The binder covers a patch of β-strands and loops on ribosomal RNA small subunit methyltransferase E from Cytophagales. The patch centres on a strand that runs out into a loop, presenting aromatic rings and a proline among charged side chains.

Target sequence: MNIFYEPDIKNTLKLSEEESRHAIKVLRLTAGDLLYVVDGKGGYFKTQVSNAHEKRCELRILEEFPEFGKRDFYIHIAIAPTKNLDRIEWMVEKCVEIGVDEISFLQSRYSERKEIKIARIEKIAIGAMKQSLKAFLPKLNEMVRFEQFLKSDDFSGVQKFIAHLEESERKLLQHEIKTKEKYCILIGPEGDFSKEEISQAIASGFNPVSLGESRLRTETAGIVACHTLNLVNQ

Starting binder, a nanobody (VHH): QVQLQESGGGLVQAGGSLRLSCAASAAISSFDYMGWYRQAPGKERAAAAAAGSRGATWAADSVKGRFTISRDNAKNTVYLQMNSLKPEDTAVYYCAAIDRNRPLEFYWGQGTQVTVSS

This is the structural model for those sequences.
Amino acid sequence: MNIFYEPDIKNTLKLSEEESRHAIKVLRLTAGDLLYVVDGKGGYFKTQVSNAHEKRCELRILEEFPEFGKRDFYIHIAIAPTKNLDRIEWMVEKCVEIGVDEISFLQSRYSERKEIKIARIEKIAIGAMKQSLKAFLPKLNEMVRFEQFLKSDDFSGVQKFIAHLEESERKLLQHEIKTKEKYCILIGPEGDFSKEEISQAIASGFNPVSLGESRLRTETAGIVACHTLNLVNQ
Amino acid sequence: QVQLQESGGGLVQAGGSLRLSCAASAAISSFDYMGWYRQAPGKERAAAAAAGSRGATWAADSVKGRFTISRDNAKNTVYLQMNSLKPEDTAVYYCAAIDRNRPLEFYWGQGTQVTVSS
Repeated sequence: MNIFYEPDIKNTLKLSEEESRHAIKVLRLTAGDLLYVVDGKGGYFKTQVSNAHEKRCELRILEEFPEFGKRDFYIHIAIAPTKNLDRIEWMVEKCVEIGVDEISFLQSRYSERKEIKIARIEKIAIGAMKQSLKAFLPKLNEMVRFEQFLKSDDFSGVQKFIAHLEESERKLLQHEIKTKEKYCILIGPEGDFSKEEISQAIASGFNPVSLGESRLRTETAGIVACHTLNLVNQ
Repeated sequence: QVQLQESGGGLVQAGGSLRLSCAASAAISSFDYMGWYRQAPGKERAAAAAAGSRGATWAADSVKGRFTISRDNAKNTVYLQMNSLKPEDTAVYYCAAIDRNRPLEFYWGQGTQVTVSS
């Protein structure tokens, strides 16, 4: 089963060049064949090929299913990426598969990366969205310094968390959540956030939580946090 | 194999109300999407309202504030409450569903006529 992505399908009535080559050259679809399109904004479309052009495949919309898979909660994962881009791409792929609404990348004190190419991450997210039959593309934010992220005004009405291996209290994320709301959780690099960073986050209203007793790699912690937030909202 | 059966259509005066029901032959808890579509004379079929399995709902701008969709998983039924009806709401109303386990298979009812007289 193959899902295609076209963010402006209702206006363009065609696939991008890349998607057209996949549909026509690889899958050998012809005029009259059905294919399904997501617009990344909740639109799920049953379409029919009207012109099987390898670069400009034209479509007729047969059915529209708006707000497909819309949820009444919102998950924002903010992560300090590891030096290995493949691990971060894998985390993004799995978070999209599990269900995530927004991903941010943090430059923390112990971060090894100073830049991340959102265009490449977006391609991974689009692929994961199509593969998991979702219609909402997560919002992907460019890398920002940890301090700048904390100063954002976008946290109105957001339950804020920071994942931290604190020994004194084992407040598990799943026990600290009020369901059906907006969430943002900060995930640190392999060496964790610095004591100064944790103090700054707490001062900004982020609540320290544990993701369990096991030590987790950064990318695994991101996935576990994402999954925990999804499960408690079931 | 899943059958959807609409009921509750009929003739109503402008400003009146109707409640449509869509009964499913199987448990609707597995349906990630259930919705009401309508096809007015000379128009293409379009979505009016939809509900996900987890409580989120949506209504088209043309009916927002007047139409409310709800689900009753225990009764395997989806409802469309239609208030402040207008002649422009005259259409055949269809129930549609997408099963989580078969996400490219769409189930449709046969439709129920709603006629709003002025």

Numbering is sequential along each chain and follows no antibody scheme. The central stretch runs from target E63 to D72, with target Y36 and Y44 alongside, and the nanobody meets it with both its CDR loops and its framework.

Structures and outcomes are computed, not measured, with each substitution judged by how a model rates the interface. Each mutant is made from the incumbent, the best design so far, and compared with it. Substitutions carry forward only when their mutant becomes the incumbent.

## Mutant 1: P103Y

P103Y, in CDR3, leaves predicted binding about the same. The proline rests against target L133 and makes a backbone hydrogen bond to target Y44, while tyrosine finds no lasting partner. Those contacts therefore appear dispensable in this design.

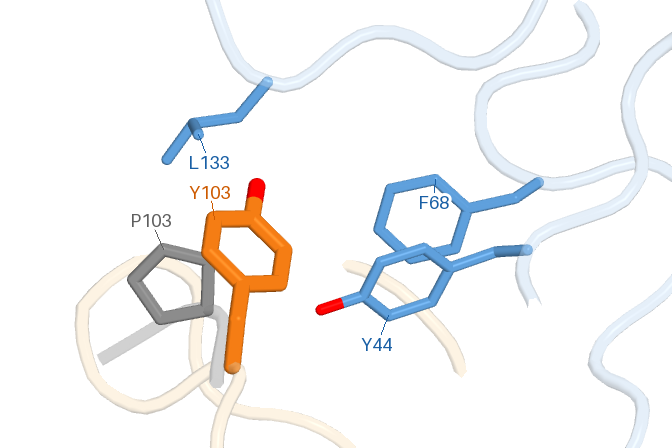
P103Y is shown with the old side chain in gray, the new one in orange, and target Y44, F68 and L133 in blue. Each close-up shows one of several predicted models, with close polar atoms joined by dashes; the text counts only contacts that most of the models share.

## Mutant 2: Y33P and F106L

Y33P in CDR1 and F106L in CDR3 together make predicted binding far weaker. In the incumbent, binder Y33 lies against target F65 and F68, and binder F106 against target Y36, Y44 and F65. The mutant cannot be placed reliably. Losing both rings plausibly undoes this aromatic cluster, though their effects cannot be separated.

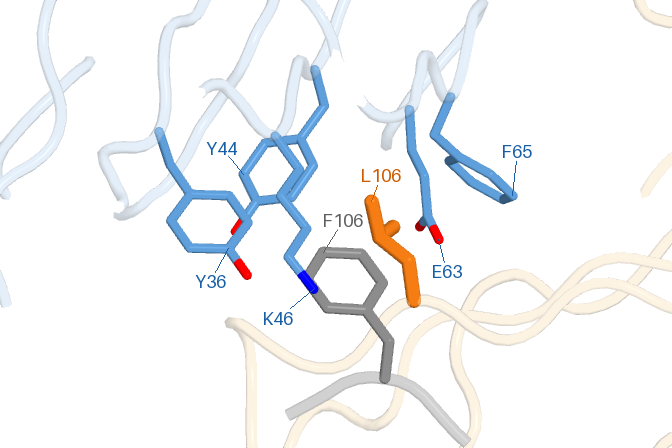
F106L is shown with target Y36, Y44 and F65.

## Mutant 3: R54E and P103A

With R54E in CDR2 and P103A in CDR3, predicted binding is essentially unchanged. Arginine touches target Q234, whereas glutamate only grazes target R71, D72, F73 and K180. Alanine gives up the proline's contacts, and binder L104 loses its packing against target Y36. Neither original side chain seems essential.

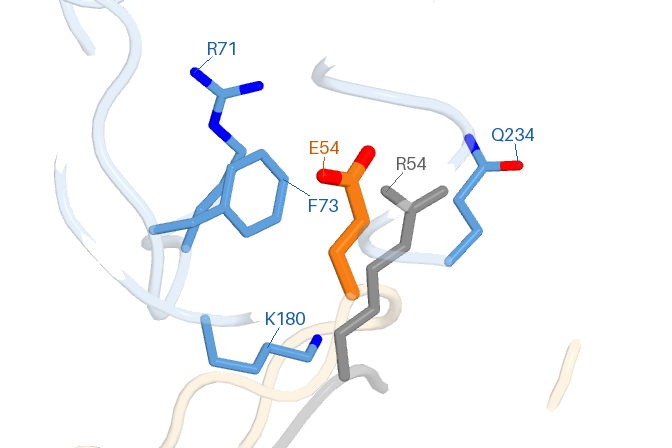
R54E is shown with target R71, F73, K180 and Q234.

## Mutant 4: G52S

G52S, in CDR2, is predicted to stabilize the complex. Glycine has no persistent contact here, but serine forms a hydrogen bond to the backbone of target K70. A small polar side chain probably suits this spot because it can reach the loop's main chain without crowding it. This mutant becomes the incumbent.

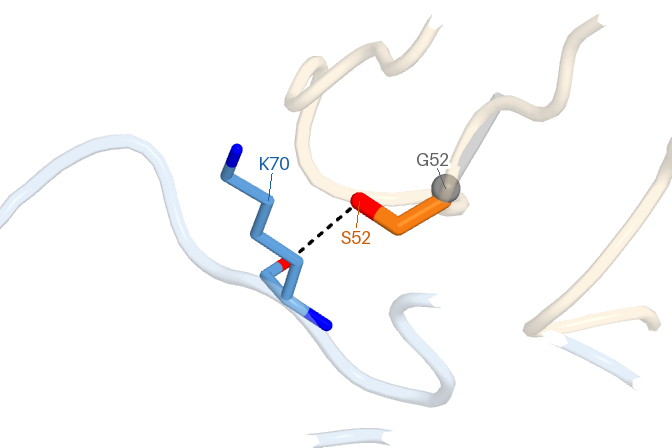
G52S is shown with target K70.

## Mutant 5: D32I and F106N

Combining D32I in CDR1 with F106N in CDR3 gives a far better predicted binder. Aspartate only brushes target G69, while isoleucine puts a hydrophobic surface against target F68. At binder position 106, phenylalanine contacts target Y36, Y44, K46 and F65; asparagine stays against F65 and hydrogen-bonds to Y36. Binder L104 also gains a backbone hydrogen bond to that tyrosine.

The gain could come from the new packing, the new hydrogen bonds or both. Both substitutions pass into the incumbent.

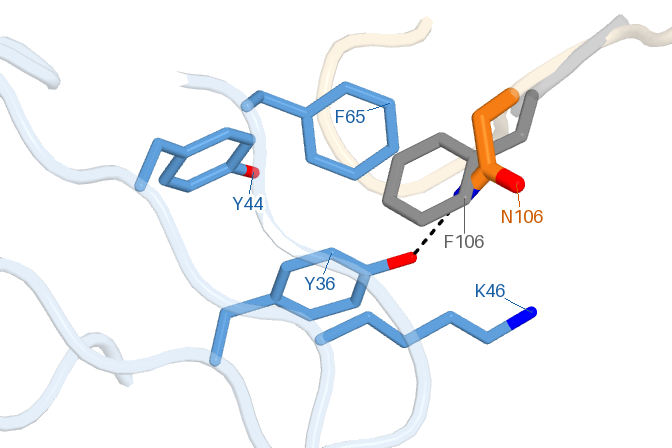
F106N is shown with target Y36, Y44, K46 and F65.

## Mutant 6: W58G

W58G, in CDR2, is predicted to destabilize the complex severely. Tryptophan covers target P66 and E67, and glycine keeps only a glancing contact with E67. Aromatic rings stack well on proline, so the missing indole surface is the likely cause.

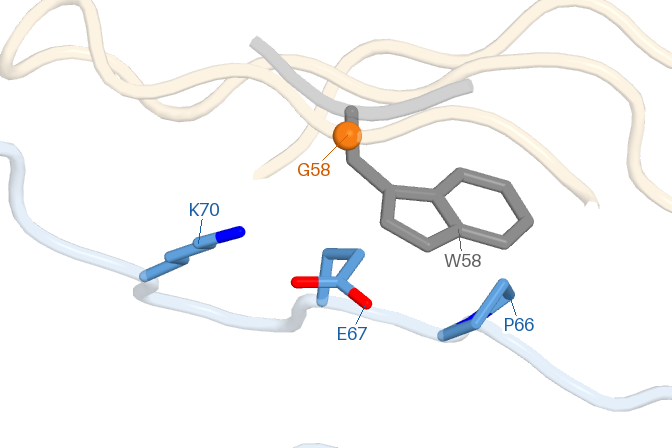
W58G is shown with target P66, E67 and K70.

## Mutant 7: Y33V

With Y33V in CDR1, predicted binding is much weaker. The incumbent's tyrosine spans target F65, P66 and F68, while the valine mutant has no dependable modelled position. A short, branched side chain probably cannot bridge these residues.

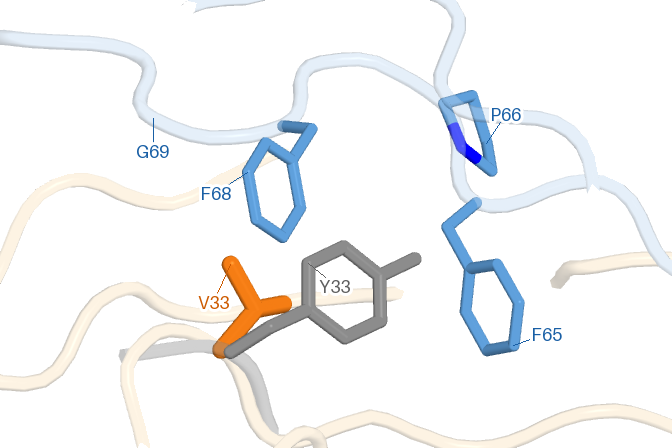
Y33V, laid onto the earlier design's pose, is shown with target F65, P66 and F68.

## Mutant 8: Y33M

Y33M, at the same CDR1 position, yields a far poorer predicted binder. The ring lying against target F65, P66 and F68 is gone, and the docking is again uncertain. Methionine is longer and more flexible than valine, which suggests that hydrophobic reach alone cannot replace tyrosine.

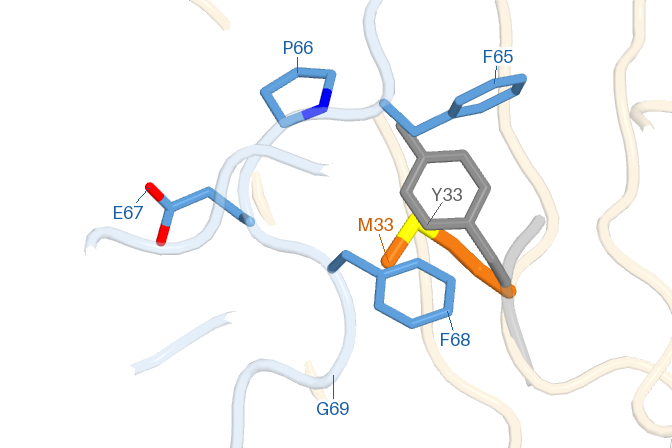
Y33M, laid onto the earlier design's pose, is shown with target F65, P66, E67 and F68.

## Mutant 9: R54Q and T57V

The CDR2 pair R54Q and T57V makes no clear difference to predicted binding. Arginine touches target F73 and Q234; glutamine touches target R71 and F73 and makes a backbone hydrogen bond to target K180. Valine, like threonine, only skims target K70. The mutant seems to trade peripheral contacts of similar worth.

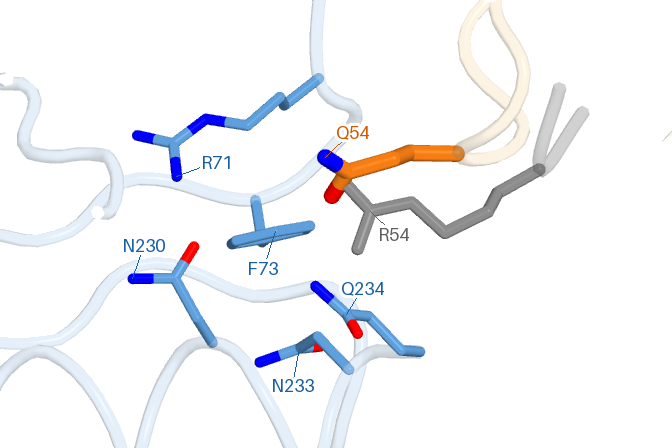
R54Q is shown with target R71, F73 and Q234.

## Mutant 10: N106D

After N106D in CDR3, predicted binding holds roughly level. Aspartate preserves the hydrogen bond to target Y36 and the contact with target F65, and adds a salt bridge to target K46. Binder S52 also settles against target G69. The cost of desolvating the charge may offset the new pairing, and the incumbent keeps asparagine.

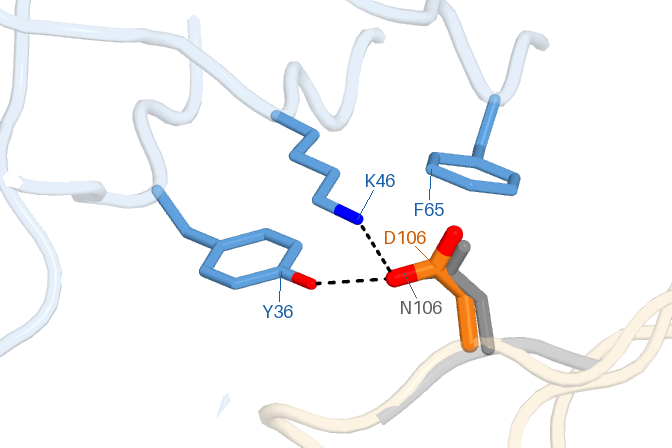
N106D is shown with target Y36, K46 and F65.

## Mutant 11: R54D and W58K

R54D and W58K, both in CDR2, are predicted to destabilize the complex greatly. Aspartate meets target R71 in place of F73 and Q234. Lysine forms a salt bridge with target E67 but loses the tryptophan's contact with target P66. Given the result for W58G, the absent ring is the likelier cause, although R54D may contribute.

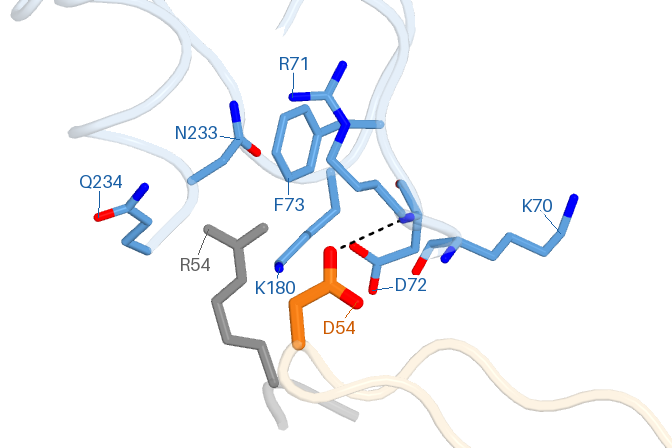
R54D is shown with target R71, F73 and Q234.

## Mutant 12: W58R and I98L

Pairing W58R in CDR2 with I98L in CDR3 leaves predicted binding far weaker. The tryptophan normally covers target P66 and E67, and the isoleucine nestles among target Y44, F65 and F68. No trustworthy arrangement emerges for the mutant. Losing tryptophan could be enough, so the effect of leucine remains unknown.

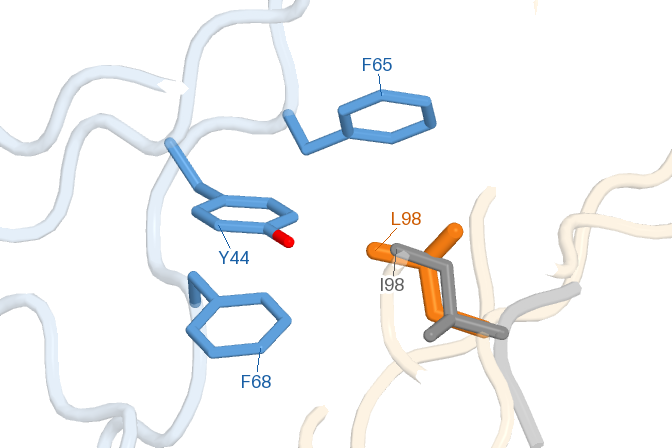
I98L is shown with target Y44, F65 and F68.

## Mutant 13: I32L and R54P

With I32L in CDR1 and R54P in CDR2, predicted binding is stronger. Leucine sits against target F68, as isoleucine does. Proline drops the arginine's contacts with target F73 and Q234 and makes no stable ones of its own, while binder S52 gains packing on target G69 and a hydrogen bond to its backbone.

Proline may shape CDR2 favorably, or leucine may fit better; the contacts do not settle which. This mutant becomes the incumbent.

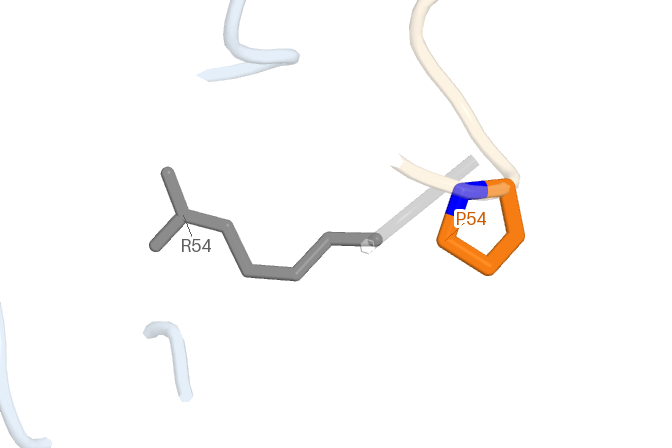
R54P is shown with the old binder laid onto the new pose and no target residue near enough to draw.

## Mutant 14: Y33R

Y33R, in CDR1, produces a much poorer predicted binder. In this incumbent the tyrosine lies across target F65, P66 and F68 and also hydrogen-bonds to the P66 backbone. With arginine, the binder's placement is unresolved. Like valine and methionine, it lacks the hydroxyl-bearing aromatic ring that this site appears to favor.

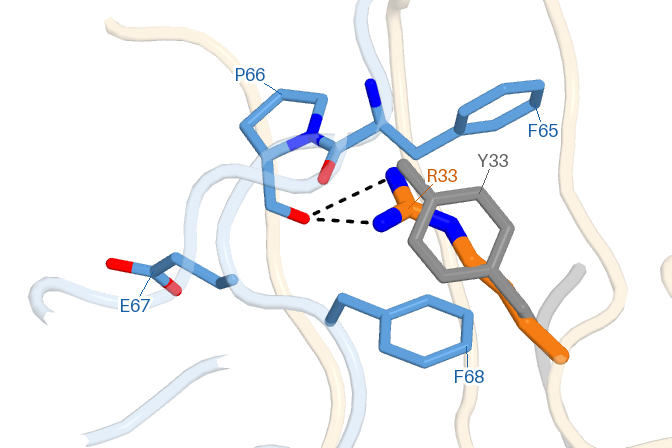
Y33R is shown with target F65, P66, E67 and F68.

## Mutant 15: T57Q and P103I

T57Q in CDR2 and P103I in CDR3 together weaken predicted binding. Glutamine loses the threonine's faint contact with target K70. Isoleucine retains the backbone hydrogen bond to target Y44 and the contact with target L133, and adds packing against Y44. Binder S52 gains a hydrogen bond to the backbone of target E67. These mostly added contacts do not explain the decline.

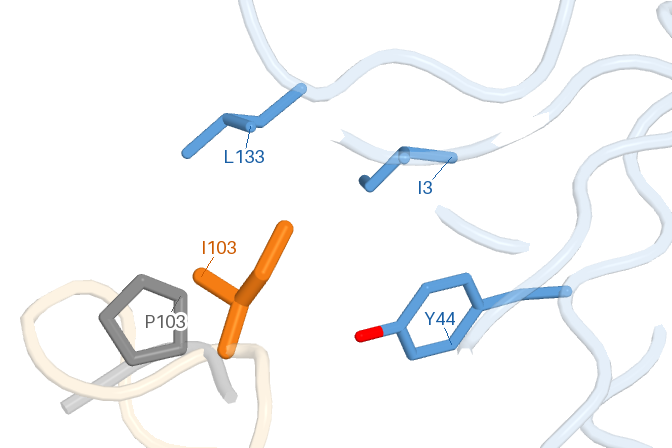
P103I is shown with target I3, Y44 and L133.

## Mutant 16: W58L and N106Y

W58L in CDR2 with N106Y in CDR3 is predicted to destabilize the complex sharply. The mutant removes the indole over target P66 and E67 and the asparagine beside target Y36 and F65, and it cannot be docked with confidence. Leucine may be too small or tyrosine too bulky, but neither is tested alone.

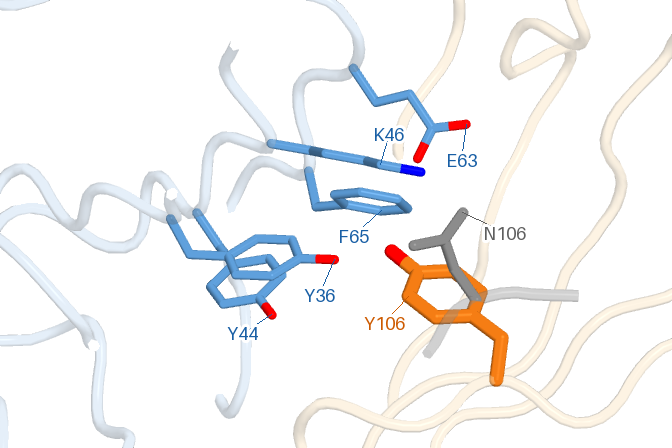
N106Y is shown with target Y36, Y44, K46 and F65.

## Mutant 17: W58E and L104V

The mutant carrying W58E in CDR2 and L104V in CDR3 is a far poorer predicted binder. Glutamate forms a salt bridge with target K70, but leaves target P66 and sits near the like charge of target E67. Valine keeps the leucine's contacts with target M1 and Y36, including the backbone hydrogen bond, and binder S52 gains a hydrogen bond to the target E67 backbone. This points to W58E without proving it responsible.

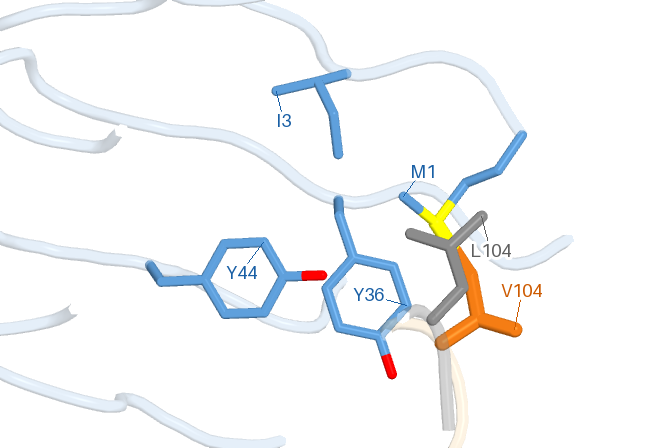
L104V is shown with target M1, I3, Y36 and Y44.

## The final design and what the target favors

Mutant 13 is the best design overall. It carries D32L, G52S, R54P and F106N relative to the start, and its predicted binding is far stronger, with a confidently modelled interface.

Final sequence: QVQLQESGGGLVQAGGSLRLSCAASAAISSFLYMGWYRQAPGKERAAAAAASSPGATWAADSVKGRFTISRDNAKNTVYLQMNSLKPEDTAVYYCAAIDRNRPLENYWGQGTQVTVSS

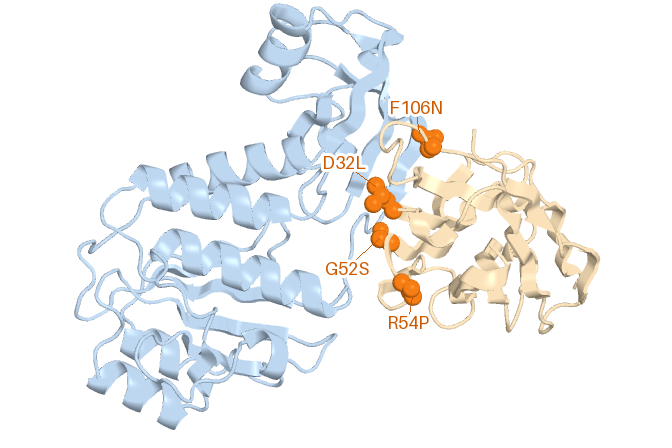
The final complex is shown with the target in pale blue, the binder in pale orange, and side chains that differ from the start as orange spheres.

Above all, the predictions favor aromatic cover for target F65 to F68, supplied by binder Y33 and W58. Around these they favor an aliphatic side chain at binder position 32, against target F68, and serine at 52 to bond with the target loop's backbone. Asparagine or aspartate at 106 serves as a partner for target Y36. The gains involving binder positions 32, 54 and 106 come from paired substitutions, so individual credit is uncertain.

Binder I98 and L104 add hydrophobic packing but are never varied alone. Framework Y37, R45, A47 and W108 line target E63 to P66 and are never varied at all. Binder positions 54 and 103 look more permissive, since each can lose its contacts without an evident penalty.

The predictions argue against replacing binder Y33 or W58 with small, aliphatic or charged residues, and against trading the ring on target P66 for a salt bridge nearby.